Interviewer: The target is a DUF1642 domain-containing protein from Streptococcus uberis: MIKLTREQDEVVGSFNKFNSITAKSFMIELLFKANGMLAETFKTDEEKLKAIQAILDGKWEVEEEPLYYVRNNKGVALLRKVNGEVETSLPFADFFFDDNKKDFQLTKHEVASYDPRYLEFLEEVE

The starting design is an 89-residue minibinder: MRRYRRIVERLVEETGSPEEAMEVLRERIRAVLEILFEEGGSLSEEGRAELLEEADQWDNEQLLVFAEFFPPELEEEAERRRRRRHHHH

Here is the predicted structure of the unmutated complex.
């Protein structure tokens, strides 16, 4: 099954429920416009060919994104996700971290969407 | 589901079989892709060659999905082929 990045999935998915005019415009833009709006999302031949195949298949998978802890200089996890929502974890981070590590593992997109100032504190999950 | 059904029905009437209709459609789709590449595009020469090779391997459902996006181009290609036949007897 074709795998797309999160950003690529959002773009293809926005066109996947097409009328034929919108779908044609996407295919023309993707295949034949070197400087089109889609050039930033689908930069390489491989990415363009994958997008075409995903549209023809009508289905694809989203690649897993790297996960990060958001930690200060003392190693304290600053953000966590509860029921799909990102929130600050202080003052309880130390109390819950060792038993709930996955709750503190966020994608770069999730961190940026919450508050991009936290992007300075990313530590890649091993 | 809706628009490519007419394309297939017309091709079946012209060729006499669903199997031949899909082969004609495949050939027309390849010709349309080649014409579109002549206008320039974002794919490298290697990427274009790979897409054409992939198109040769598309199954019938994939061909029909593609055909839904380019009905005017496919009809124009069919007309060009009729004109070529008239010129060559």
């Amino acid at each position: 099954m074709i795998k797309l990045t999160r950003e690529q999935d959002e773009v293809v998915g926005s066109f996947n429920k097409f009328n034929s005019i919108t779908a044609k415009s996407f295919m023309i833009e993707l295949l034949f416009k070197a400087n089109g709006m889609l050039a930033e999302t689908f930069k390489t031949d491989e990415e363009k060919l994958k997008a075409i195949q995903a549209i023809l298949d009508g289905k694809w998978e989203v690649e897993e994104e790297p996960l990060y802890y958001v930690r200060n200089n003392k190693g304290v996890a600053l953000l966590r996700k509860v029921n799909g929502e990102v929130e600050t974890s202080l003052p309880f981070a130390d109390f819950f971290f060792d038993d709930n590590k996955k709750d503190f593992q966020l994608t770069k997109h999730e961190v940026a969407s919450y508050d991009p100032r936290y992007l300075e504190f990313l530590e890649e999950v091993e | 589901m809706r628009r490519y059904r007419r394309i297939v029905e017309r091709l079946v009437e012209e060729t006499g079989s669903p199997e031949e209709a899909m082969e004609v459609l495949r050939e027309r789709i390849r010709a349309v892709l080649e014409i579109l590449f002549e206008e320039g595009g974002s794919l490298s020469e290697e990427g274009r060659a790979e897409l054409l090779e992939e198109a040769d391997q598309w199954d019938n459902e994939q061909l029909l999905v593609f055909a839904e996006f380019f009905p005017p181009e496919l009809e124009e290609e069919a007309e060009r082929r009729r004109r070529r036949r008239h010129h060559h007897h």

How does it sit?

Designer: All structures and binding outcomes here are computed estimates, and none has been measured. The binder's loop at S42 to S44 hydrogen-bonds to the target's L30, L31 and D45. Its third helix rests on target L49, while its fourth covers a greasy patch that includes target M27, I55 and L56.

Interviewer: Is binding lost with S to L at position 42, V to L at 65 and F to Y at 69?

Designer: Yes, predicted binding falls sharply, and no reliable pose emerges. Originally, S42 hydrogen-bonds to the target's backbone, V65 touches target L56, and F69 covers target A23, M27 and I55. No single substitution can be blamed, and the start remains the current lead.

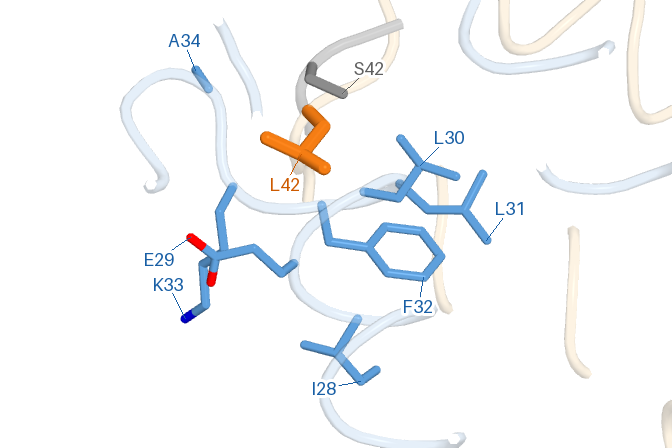
S to L at position 42 near target L30 to F32, overlaid on the earlier pose, with the old side chain gray, the new orange and target residues blue. Throughout, dashed lines are the polar contacts of just the one model drawn; the text goes by what most predictions agree on, which may be fewer bonds.

Interviewer: Rate E to G at position 38 with F to M at 69: helps, hurts or neutral?

Designer: It helps in the prediction, and both carry forward. Position 38 has no lasting target contact either way. M69 keeps the ring's partners and adds target K24, perhaps through its flexibility, while binder E68 gains target S20. The credit can't be divided.

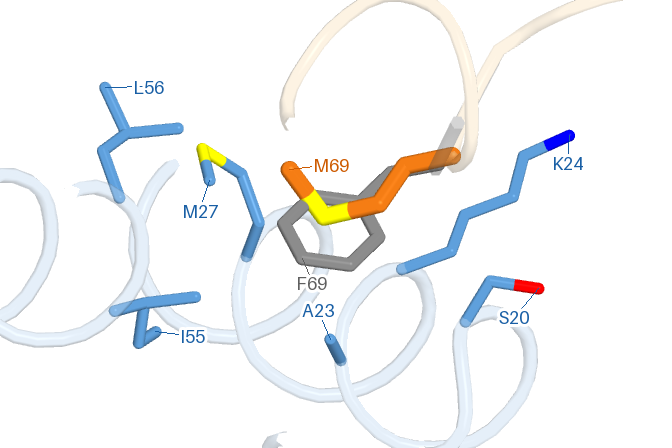
F to M at position 69, with target A23, K24, M27 and I55.

Interviewer: Do E to Q at position 68 and E to R at 73 improve complementarity?

Designer: No, modelled binding is far worse, with no dependable pose. E68 lies against target S20, and E73 forms a salt bridge with target K24. Arginine would put like charges together there, a plausible cause.

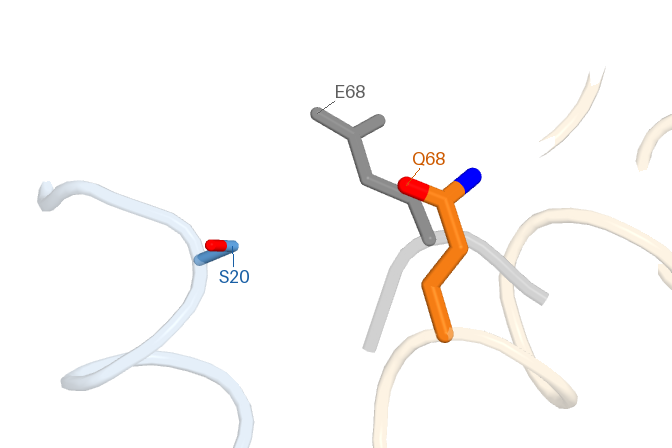
E to Q at position 68, beside target S20.

Interviewer: Is the variant with G to N at position 47 and W to S at 58 worse than the current lead?

Designer: Yes, predicted to be much worse, and its placement is uncertain. G47 only grazes the target, but W58 hydrogen-bonds to target Q53 and covers L56. Serine is probably too small to do both.

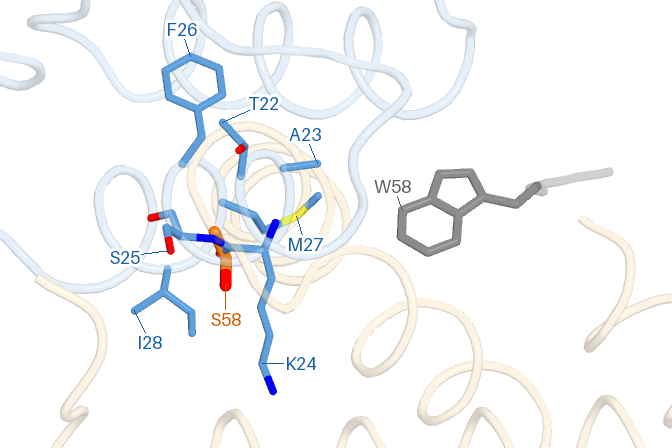
W to S at position 58, overlaid on the earlier pose, with target T22 to I28.

Interviewer: Do we lose binding with S to L at position 42 and E to R at 54?

Designer: No, predicted binding rises, making this the current lead. L42 gives up serine's side-chain hydrogen bonds but keeps the backbone one to target L31, and nestles against L31 to A34. Where E54 hardly reached the target, R54 pairs with its E46 and leans on its L49. Both gains may outweigh the lost contacts with target I28 and I52.

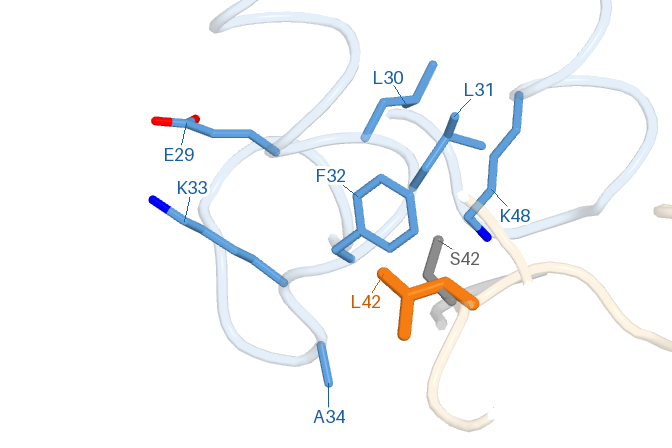
S to L at position 42, against target L31 to A34.

Interviewer: How would you rate L to A at position 43, E to T at 68 and F to L at 70?

Designer: They hurt badly in the model, leaving no trustworthy pose. L43 sits against target L31, D45 and K48, E68 against S20, and F70 against K24 and M27. All three shrink, which may leave gaps.

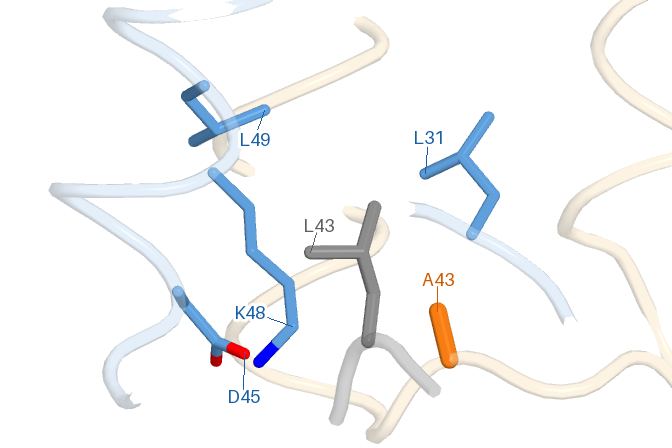
L to A at position 43, overlaid on the earlier pose, with target L31, D45 and K48.

Interviewer: Do L to M at position 42 and F to Y at 70 improve the fit?

Designer: No, predicted binding worsens. M42 reaches target K48 but loses K33, A34 and the backbone bond to L31. Y70 leaves target K24 and M27 and merely brushes S25 and I28, suggesting a shifted helix.

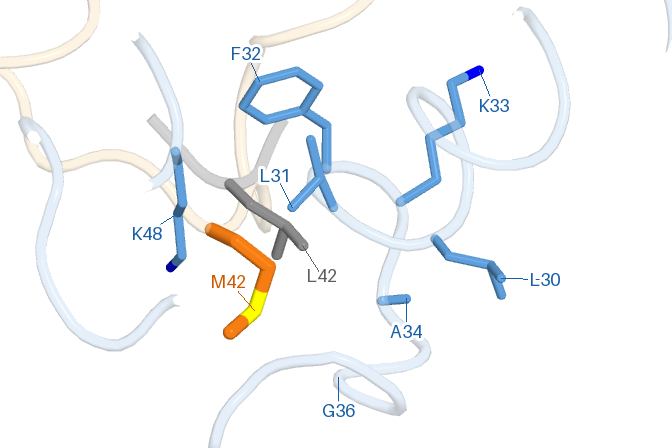
L to M at position 42, with target L31, F32 and K48.

Interviewer: Is L to R at position 42 with S to F at 44 worse than the current lead?

Designer: Yes, far worse by prediction, without a settled pose. Phenylalanine lacks the hydroxyl that S44 offers target D45, and arginine brings positive charge near target K33 and K48. Either could be responsible.

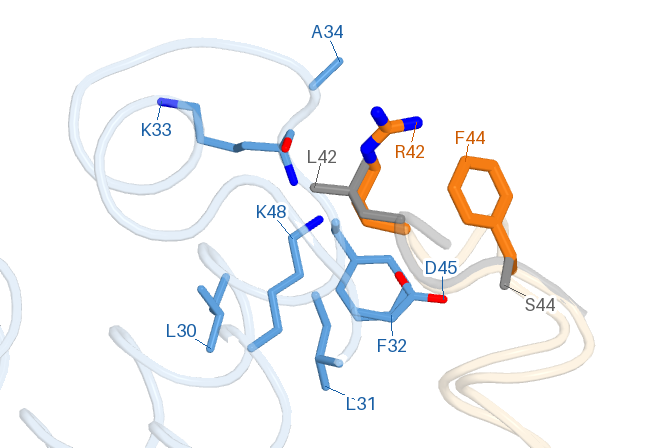
L to R at position 42 and S to F at 44, with target L31, K33, D45 and K48.

Interviewer: Is binding lost with M to L at position 69 and E to D at 73?

Designer: Yes, computed binding drops steeply. L69 keeps target K24 and picks up I21, but leaves S20, A23 and M27. D73 loses the salt bridge to target K24, so length may matter alongside charge.

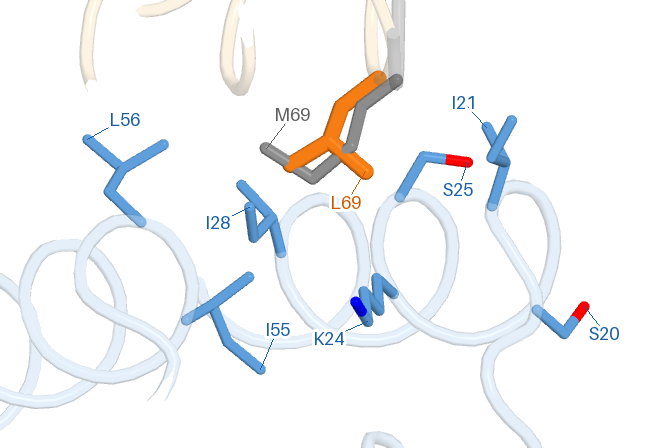
M to L at position 69, with target S20, I21 and K24.

Interviewer: Rate L to I at both positions 36 and 42.

Designer: Neutral in the prediction, so the current lead stays. I36 sits more firmly on target F32. I42 preserves the backbone bond to target L31 and trades K33 for K48, so either branched hydrophobe seems to fit.

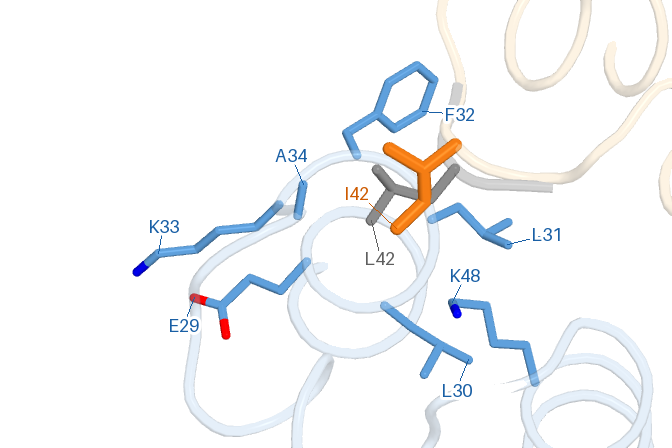
L to I at position 42, with target L31, F32, A34 and K48.

Interviewer: Do V to L at position 65, M to Y at 69 and P to A at 71 improve complementarity?

Designer: Yes, modelled binding improves, and all three join the current lead. Y69 keeps methionine's partners, adds target I55 and hydrogen-bonds to the backbone of target K17. L65 still touches target L56. Position 71 stays off the interface, though alanine may steady the helix. The lead now contains all of round one's substitutions, so their effect apparently depends on the surrounding sequence.

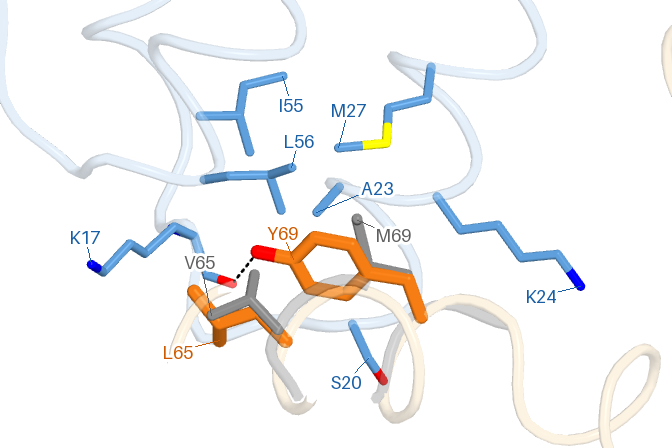
M to Y at position 69 and V to L at 65, with target K17, M27, I55 and L56.

Interviewer: Is the variant with R to E at position 28, F to M at 37 and E to Q at 39 any worse?

Designer: No, it is predicted to be comparable, and isn't carried forward. Positions 28 and 37 have no persistent target contact before or after, and Q39 just settles closer against target F32.

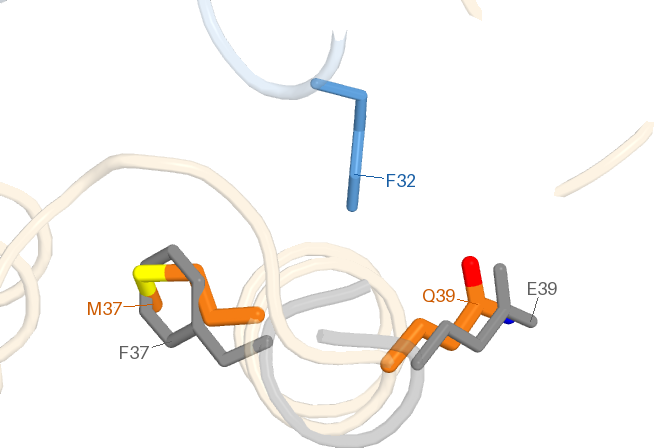
E to Q at position 39 and F to M at 37, with target F32.

Interviewer: Do R to E at position 54 and Y to L at 69 cost binding?

Designer: Yes, heavily, according to the prediction. E54 loses the salt bridge and shares the negative charge of target E46. L69 loses the hydrogen bond to target K17 and contact with K24 and I55.

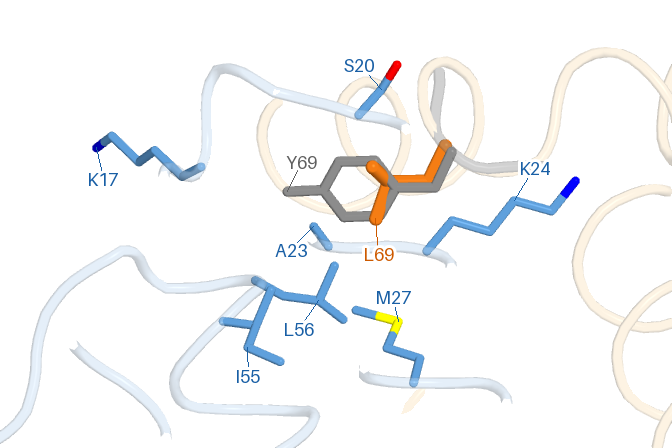
Y to L at position 69, with target K17, K24, M27 and I55.

Interviewer: Does R to Y at position 3 with F to D at 70 help or hurt?

Designer: It hurts greatly in the model. Y3 loses a faint touch on target S20. D70 hydrogen-bonds to the backbone of target S25 to M27 but abandons K24 and I28, and binder Y69 loses its bond to target K17. Burying a charge on this greasy patch is probably costly.

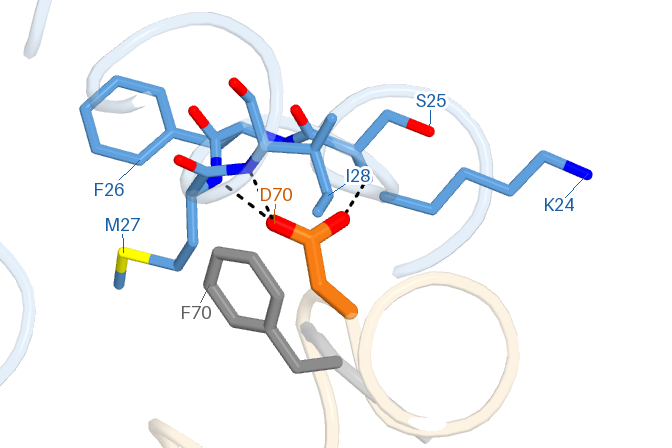
F to D at position 70, with the old binder overlaid on the new pose and target K24 to I28.

Interviewer: Do L to N at position 42 and Y to H at 69 improve the fit?

Designer: No, predicted binding is much poorer. N42 adds hydrogen bonds to the backbone of target K33 and A34 but stops packing against L31 and F32. H69 bonds to target S20 instead of K17 and loses I55. Polar contacts seem a poor trade for hydrophobic cover here.

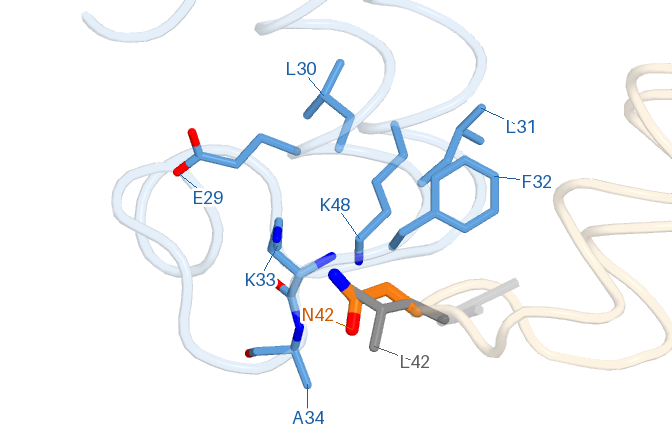
L to N at position 42, with target L31 to A34.

Interviewer: Is the variant with G to R at position 40, L to V at 43 and L to I at 65 worse than the current lead?

Designer: Yes, far worse by prediction, with no credible pose. Arginine may strain the loop at G40, and valine may not span target L31, D45, K48 and L49 as L43 does. I65 also reshapes the side chain facing target L56, so the cause stays open.

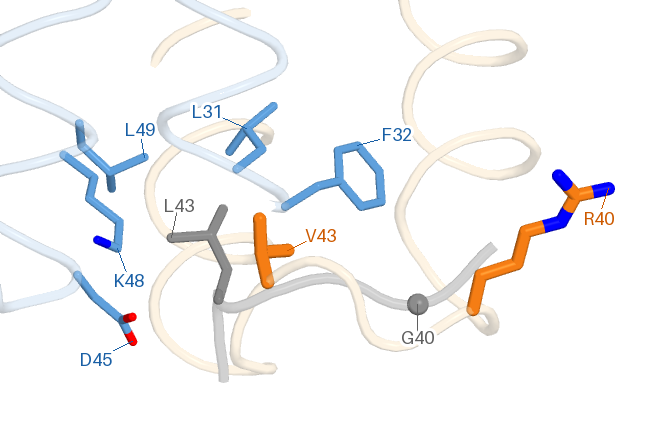
L to V at position 43 and G to R at 40, overlaid on the earlier pose, with target L31, F32, D45 and L49.

Interviewer: Which design comes out best?

Designer: The one from round eleven, predicted to bind far better than the start. It carries G38, L42, R54, L65, Y69 and A71: MRRYRRIVERLVEETGSPEEAMEVLRERIRAVLEILFGEGGLLSEEGRAELLERADQWDNEQLLLFAEYFAPELEEEAERRRRRRHHHH

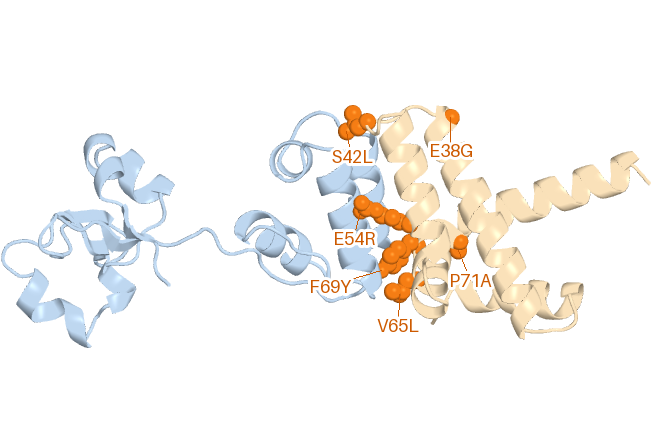
The final complex, with the target pale blue, the binder pale orange and side chains that differ from the start as orange spheres.

Interviewer: What does this target want from a binder?

Designer: The predictions favor leucine or isoleucine at binder position 42 against target L31 and F32, leucine at 43, and serine at 44 to bond with target D45. They favor W58 and L65 over target L56, and Y69 and F70 around target M27, with the tyrosine also reaching K17's backbone. Long, oppositely charged side chains complete the interface: R54 for target E46, and E73 for target K24.

They disfavor shrinking 43 or 58, leucine at 69, charge at 42 or 70, and breaking either salt bridge. Since these substitutions all come in groups, each preference is an inference.